# Designing a minibinder for a Clostridium DUF4180 domain-containing protein

Target sequence: MKYNVVEKLNKKYLEFNGASNEQIKSEQDSLDIISSCWESDVYNVLLHEEILSDDFFNLRTKLAGMILQKFINYRIKMVIVLNNEDRVNDRFREMMLESNKGKALGVFMDKSEAENWLLDIK

Starting binder: NEEFEEELEELIEMLIEMLNDLIEQMEESREEGGSEEDPEVFRSAFRLIVIFFSAMFEEIIEEEEEQ

A model of the two together, with the target as the first chain:
Amino acid sequence: MKYNVVEKLNKKYLEFNGASNEQIKSEQDSLDIISSCWESDVYNVLLHEEILSDDFFNLRTKLAGMILQKFINYRIKMVIVLNNEDRVNDRFREMMLESNKGKALGVFMDKSEAENWLLDIK
Amino acid sequence: NEEFEEELEELIEMLIEMLNDLIEQMEESREEGGSEEDPEVFRSAFRLIVIFFSAMFEEIIEEEEEQ
């Protein structure tokens, strides 16, 4: 899976935006992200909505939980940038709001907000 | 309902595994002579696990009640 290394204020993150039309559809697909972190030695990750499958946003599939387990185990901080607020149901949205208060997973519609949260700017 | 019980068991097992992994990370950090990591990292991870699983449990329970 292709990624860009982005640097802002002397801090780095990996950006995955779906340029290759690849998606994360399984727990196994998240290993590509982990490998990218090891290759680049960067553990802040920004995921655009396009690379996440519908199953990720469906809590019943457990896909999001399985991916979260990997990222917690490998100490990866993750932020998701949503293009469409209708991609998630009310329960997922409520989870997003609470998660954004922490430092492990964030979900935002504005990329600048996502970057600031991910890199602890301000 | 057997399908509901299987889904619930899978989610519980996943929760237990994630909590055990987090506990191991916390113990390893303490053994290394104090934490090099910000204590907020472990608190944030624990909070996220609780929030995420609460949402997943509620989805399963709500669907069962609607049937």

All structures and binding outcomes here are computed predictions, untested by experiment.

## Mutant 1

Problem: What do V41E and E59Q, both in the binder's second helix, do to the starting design?

Solution: They are predicted to strengthen binding greatly, and this mutant becomes the working design. Val41 had no steady contact, whereas Glu41 forms a salt bridge with target Arg75. Gln59 gives up a salt bridge to target Arg91 but still packs against it, and its amide hydrogen-bonds to target Asn58 and Asn89. Either replacement could drive the gain.

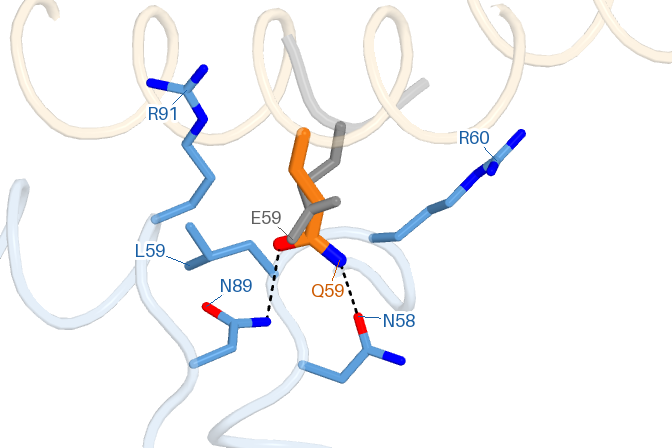
E59Q beside target Asn58, Asn89 and Arg91, with the old side chain gray, the new one orange and target residues blue. Dashes in these pictures mark polar contacts in a single prediction; the text goes by what most predictions agree on, which may be fewer bonds.

## Mutant 2

Problem: How does the working design respond to E7Q and S44W?

Solution: Predicted binding weakens sharply, and no reliable bound structure emerges. Gln7 lacks the charge that paired Glu7 with target Arg60. Ser44 only grazed target Lys103 and Ala104, where tryptophan may be too bulky.

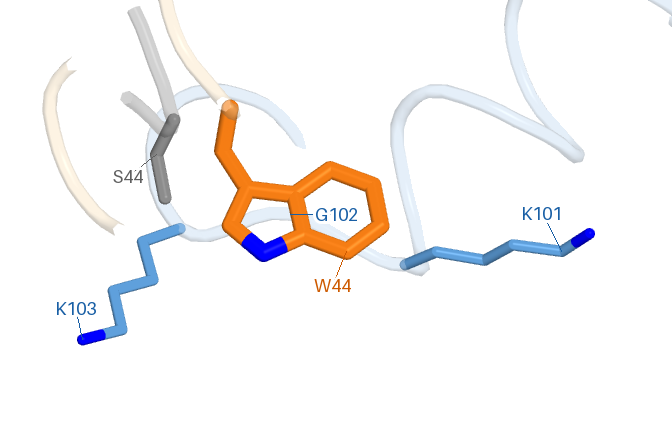
S44W near target Lys101, Gly102 and Lys103.

## Mutant 3

Problem: What follows from E41A and Q59E in helix 2?

Solution: The pair is predicted to weaken binding severely. Ala41 loses the salt bridge to target Arg75. Glu59 regains one with target Arg91 but drops the hydrogen bonds to target Asn58 and Asn89. This largely undoes mutant 1, again without separating the two positions.

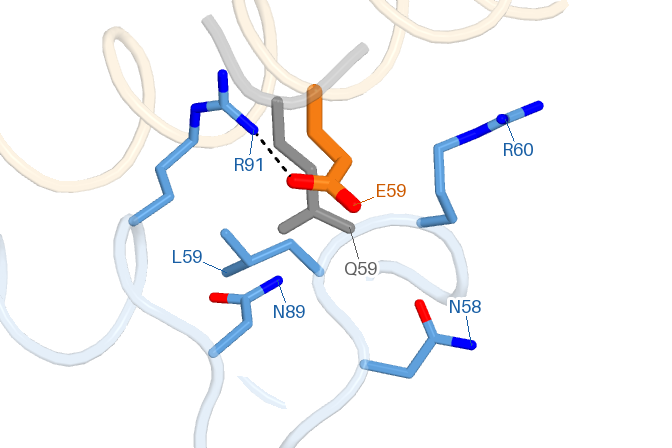
Q59E among target Asn58, Arg60, Asn89 and Arg91.

## Mutant 4

Problem: What is the effect of I51V with I60P?

Solution: Binding is expected to be far weaker, with no dependable placement of the binder. Ile51 lay against target Met95 and Glu98, and Ile60 against target Arg60. Valine has less reach, and proline, lacking a backbone NH, probably disrupts helix 2.

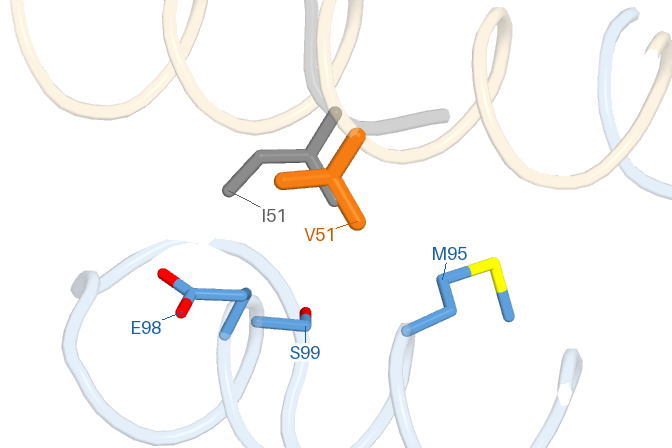
I51V near target Met95, Glu98 and Ser99.

## Mutant 5

Problem: How do the neighboring replacements L48M and I49F fare?

Solution: They are predicted to weaken binding. Met48 keeps leucine's contacts with target Leu68, Ala104 and Leu105 and adds Ser99. Phe49 still meets target Ile72 and also reaches Gln69. However, binder Asp38 and Phe42 lose hold of target Arg75, so the new side chains may shift the fit.

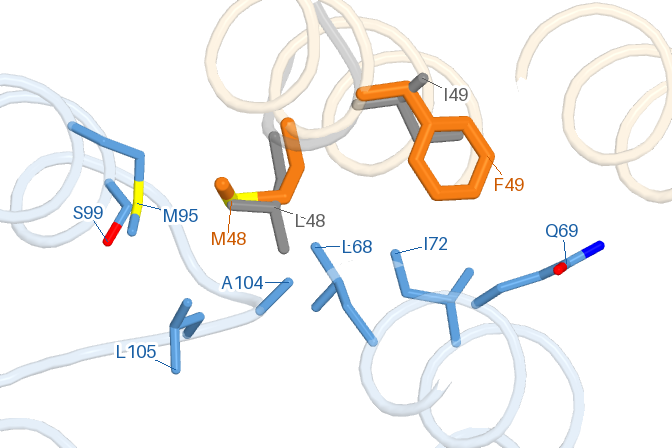
L48M and I49F with target Leu68, Gln69, Ile72, Ser99, Ala104 and Leu105.

## Mutant 6

Problem: What happens with D21Q in helix 1 and F52V in helix 2?

Solution: Predicted binding stays about level, so the working design stands. Asp21 hydrogen-bonded to target Gln69 and Asn73; Gln21 bonds to the Gln69 backbone and rests against Asn73. Val52 retains target Leu68 and Met95 but loses phenylalanine's reach to Leu59, Ala64 and Gly65, which appears dispensable.

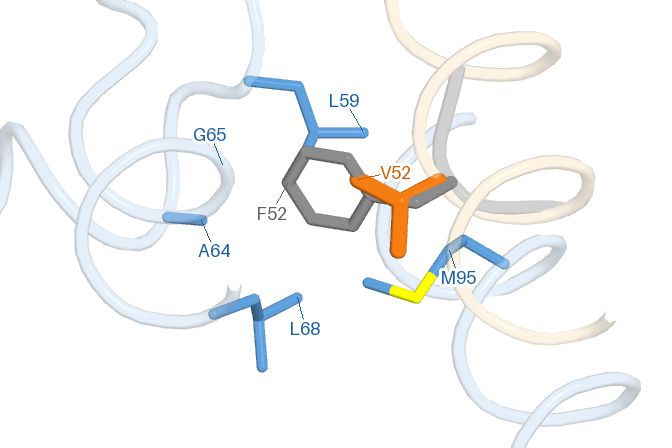
F52V facing target Leu59, Ala64, Gly65, Leu68 and Met95.

## Mutant 7

Problem: Where do E17K and L48H take the design?

Solution: Weaker binding is predicted. Binder residue 17 only brushes target Gln69 in either form. His48 keeps leucine's contacts and adds hydrogen bonds to target Ser99 and the backbone of Lys103 and Ala104. These contacts do not explain the loss, though burying a polar ring beside target Leu68 and Leu105 may be costly.

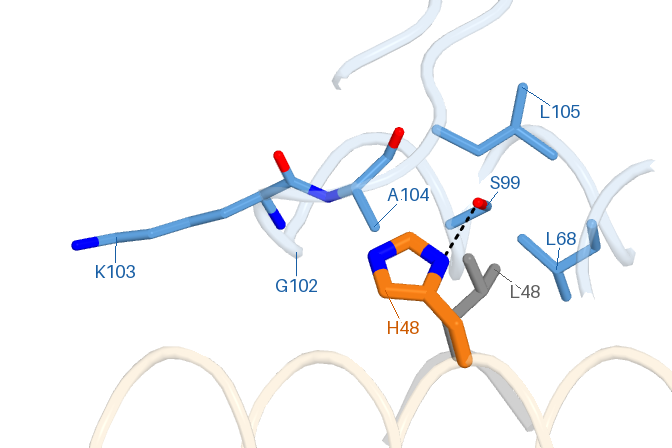
L48H with target Leu68, Ser99, Lys103, Ala104 and Leu105.

## Mutant 8

Problem: What comes of combining S44H and M56R?

Solution: The combination is predicted to weaken binding drastically, leaving the bound arrangement uncertain. Histidine brings a ring to where Ser44 skimmed target Lys103 and Ala104. Arginine puts a charge where Met56 made hydrophobic contact with target Leu59. Either could be responsible.

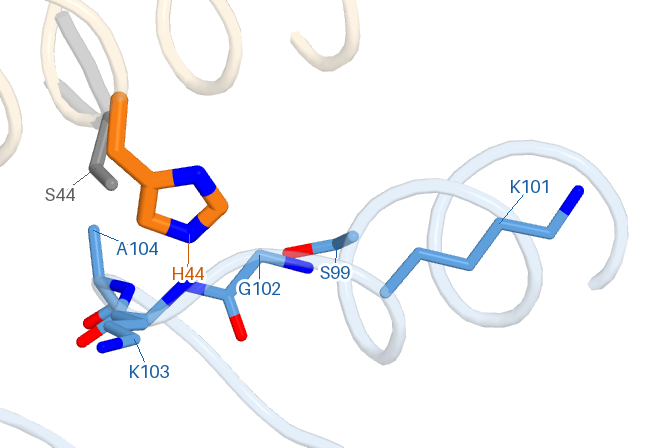
S44H, laid onto the earlier design's pose, near target Gly102, Lys103 and Ala104.

## Mutant 9

Problem: How do Q59L and E64R, late in helix 2, affect the design?

Solution: Predicted binding falls steeply. The binder's new leucine packs against target Leu59, Arg60 and Arg91 but cannot make glutamine's hydrogen bonds to Asn58 and Asn89. Arg64 loses glutamate's salt bridge to target Arg60 and finds no steady partner. Extra packing seems a poor trade for these polar contacts.

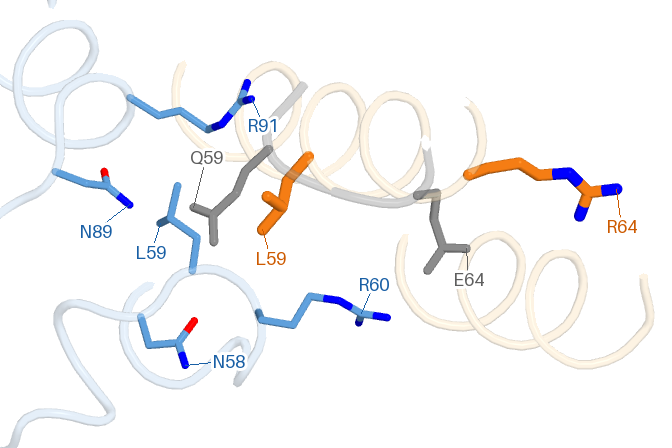
Q59L and E64R with target Asn58, Leu59, Arg60, Asn89 and Arg91.

## Mutant 10

Problem: What results from E58R together with E63Q?

Solution: These replacements are predicted to weaken binding substantially. Arg58 gains a salt bridge with target Glu94, but now sets a positive charge beside Arg91, glutamate's former partner. Gln63 exchanges a salt bridge to target Arg60 for a hydrogen bond and packing. The target's arginines probably prefer acidic neighbors.

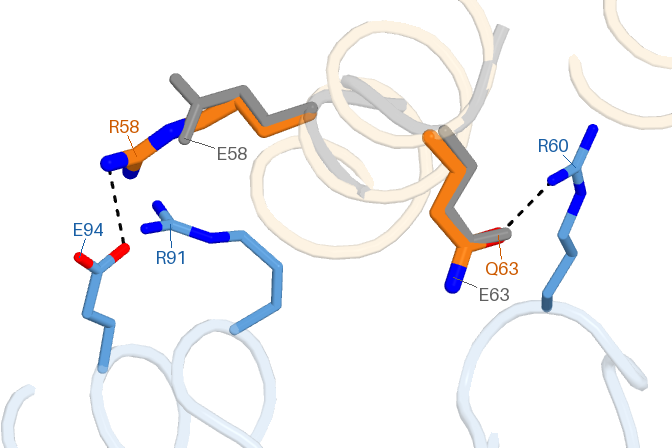
E58R and E63Q beside target Arg60, Arg91 and Glu94.

## Mutant 11

Problem: What do F4L and E62D, at opposite ends of the binder chain, do?

Solution: They are predicted to strengthen binding, and both enter the working design. Leu4, like phenylalanine, hardly meets target Arg60, while the shorter Asp62 preserves the salt bridge to target Arg91. The contacts leave the improvement unexplained.

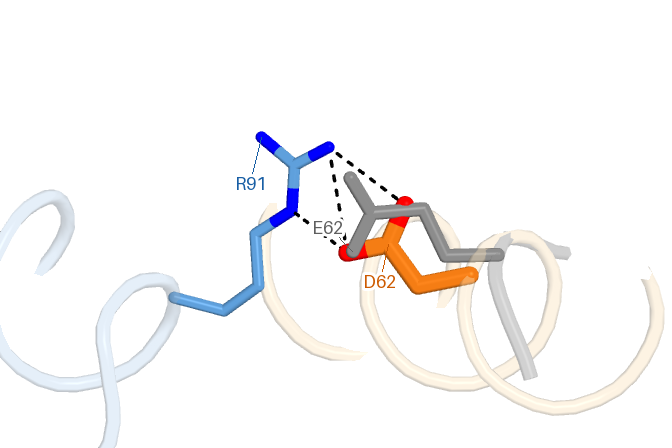
E62D next to target Arg91.

## Mutant 12

Problem: What happens when L48A accompanies F52V?

Solution: Predicted binding is essentially unchanged, and neither is adopted. Ala48 keeps target Leu68 but loses Ala104 and Leu105, while Val52 again holds only Leu68 and Met95. Binder Ala45 and Ile51 gain contacts with target Ile72 and Ser99, respectively, perhaps compensating.

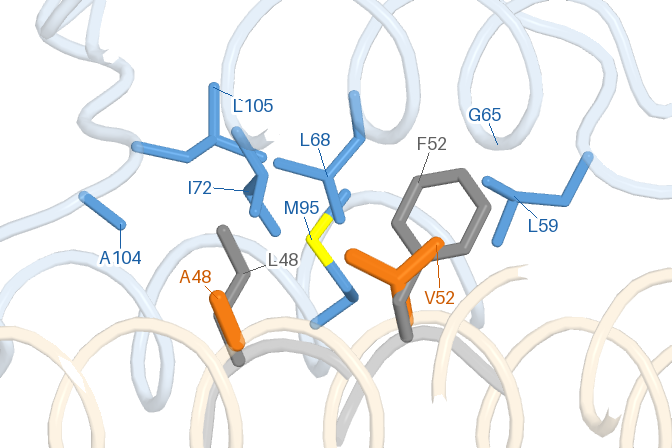
F52V and L48A with target Leu59, Leu68, Met95, Ala104 and Leu105.

## Mutant 13

Problem: How does helix 2 respond to A45P and I60N?

Solution: A large loss of binding is predicted, with no trustworthy complex. Ala45 lightly touched target Ile72, and proline there may kink the helix. Asparagine also removes the hydrophobic side chain that Ile60 laid against target Arg60.

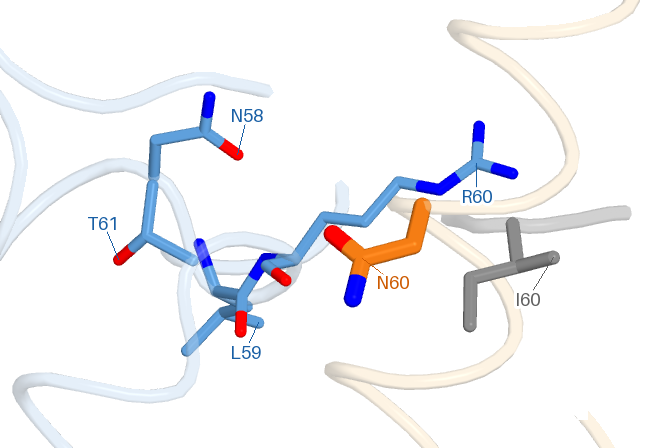
I60N, laid onto the earlier design's pose, near target Asn58, Leu59 and Arg60.

## Mutant 14

Problem: What is the effect of Q25L in helix 1 with S44Q in helix 2?

Solution: Predicted binding strengthens, making this the working design. Leu25 trades hydrogen bonds to target Asn73 and the Ile72 backbone for packing on both residues. Gln44 extends beyond serine's reach to lie against target Gly102 and Lys103, hydrogen-bonding to the Lys103 backbone. Its flexibility may suit this loop better than the rings tried earlier, though the replacements share the credit.

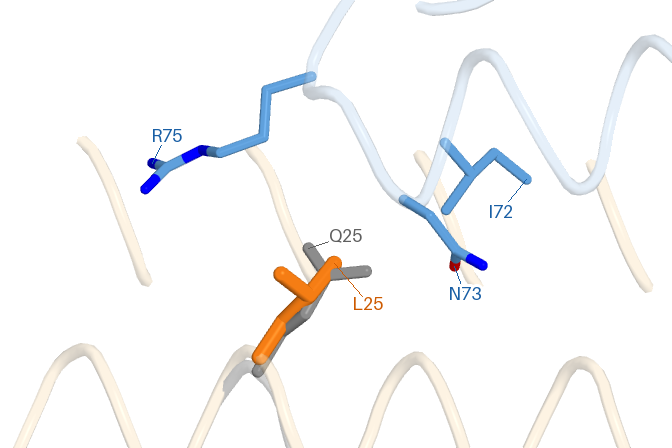
Q25L beside target Ile72, Asn73 and Arg75.

## Mutant 15

Problem: What follows from E17P and A55V?

Solution: They are predicted to weaken binding heavily, and the binder cannot be placed reliably. Glu17 scarcely touched target Gln69, but proline there probably distorts helix 1. Branched valine may also crowd target Met95, against which Ala55 sat.

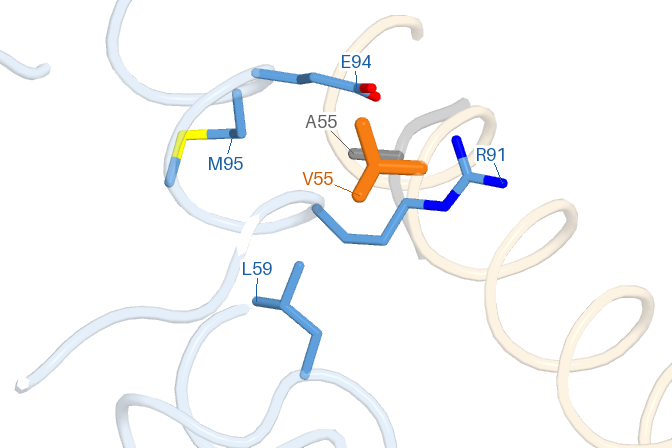
A55V near target Leu59, Arg91, Glu94 and Met95.

## Mutant 16

Problem: How do S54K and E58L fare in helix 2?

Solution: Little change in binding is predicted, and the working design stays. Neither Ser54 nor Lys54 has a steady target contact. Leu58 still packs against target Arg91 without glutamate's salt bridge, perhaps affordably because binder Asp62 supplies another.

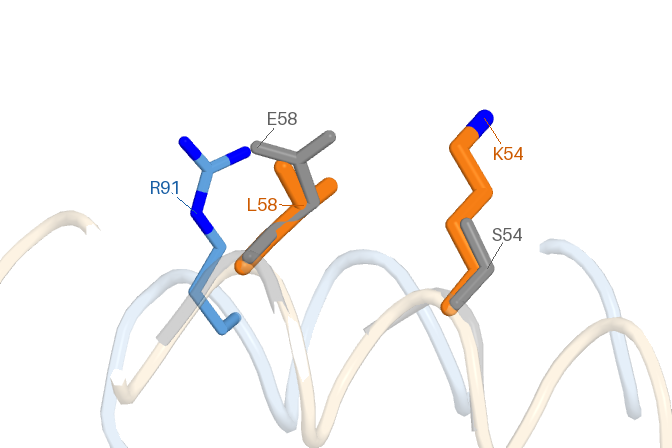
E58L and S54K shown with target Arg91.

## Mutant 17

Problem: What does D38E do alongside F52V?

Solution: Predicted binding holds roughly steady, so neither is kept. Glu38 maintains aspartate's salt bridge to target Arg75, suggesting that either acid serves. Val52 once more keeps only target Leu68 and Met95.

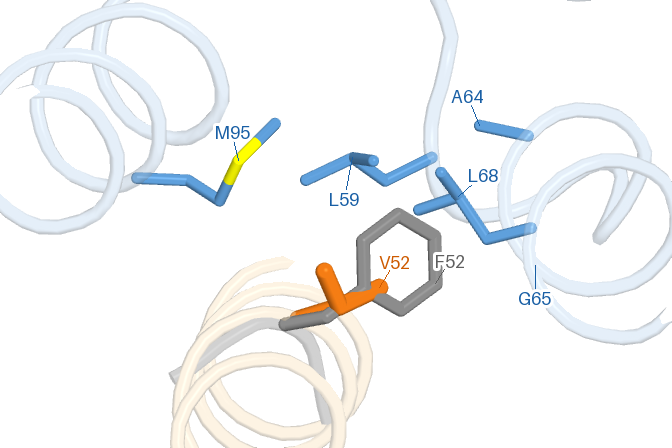
F52V with target Leu59, Ala64, Gly65, Leu68 and Met95.

## Mutant 18

Problem: What comes of M18V in helix 1 with E64I in helix 2?

Solution: Much weaker binding is predicted. The shorter Val18 touches target Gln69 but no longer reaches Leu68. Ile64 forfeits the salt bridge to target Arg60, and binder Gln59 loses its hydrogen bond to target Asn58. Either replacement could account for the drop.

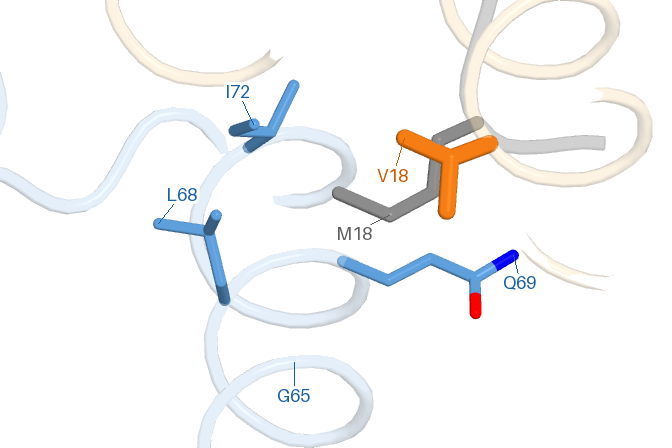
M18V facing target Gly65, Leu68, Gln69 and Ile72.

## What the target wants

The best design is mutant 14, carrying F4L, Q25L, V41E, S44Q, E59Q and E62D. It is predicted to bind far more strongly than the starting design.

Final binder: NEELEEELEELIEMLIEMLNDLIELMEESREEGGSEEDPEEFRQAFRLIVIFFSAMFEQIIDEEEEQ

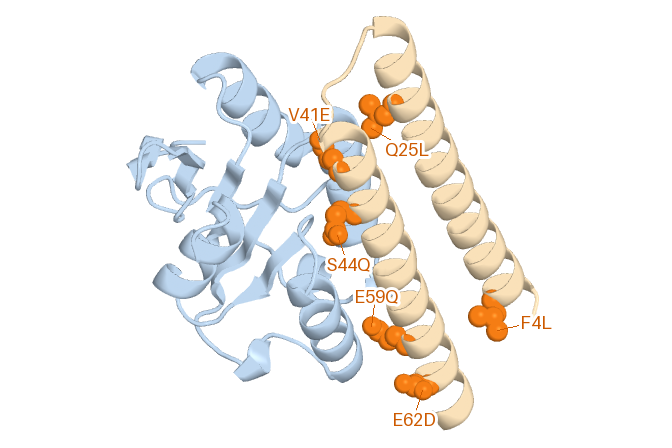
The final complex, with the target pale blue, the binder pale orange and side chains that differ from the start as orange spheres.

The predictions favor a hydrophobic center bordered by acids. Binder Met18, Leu25, Leu48, Ile49, Ile51, Phe52 and Met56 cover target Leu59, Leu68, Ile72 and Met95. Positions 48 and 52 tolerate smaller nonpolar side chains.

Around this center, the favored designs place acids at binder positions 38 and 41 for target Arg75, at 7, 63 and 64 for Arg60, and at 62 for Arg91, with glutamate or leucine at 58. Glutamines suit binder position 59, near target Asn58, and position 44, against the Lys103 backbone.

Because replacements came in pairs, individual blame remains an inference. The predictions nevertheless argue against prolines within the helices, rings at 44, histidine at 48, positive charges facing the target's arginines and removing the acids around target Arg60.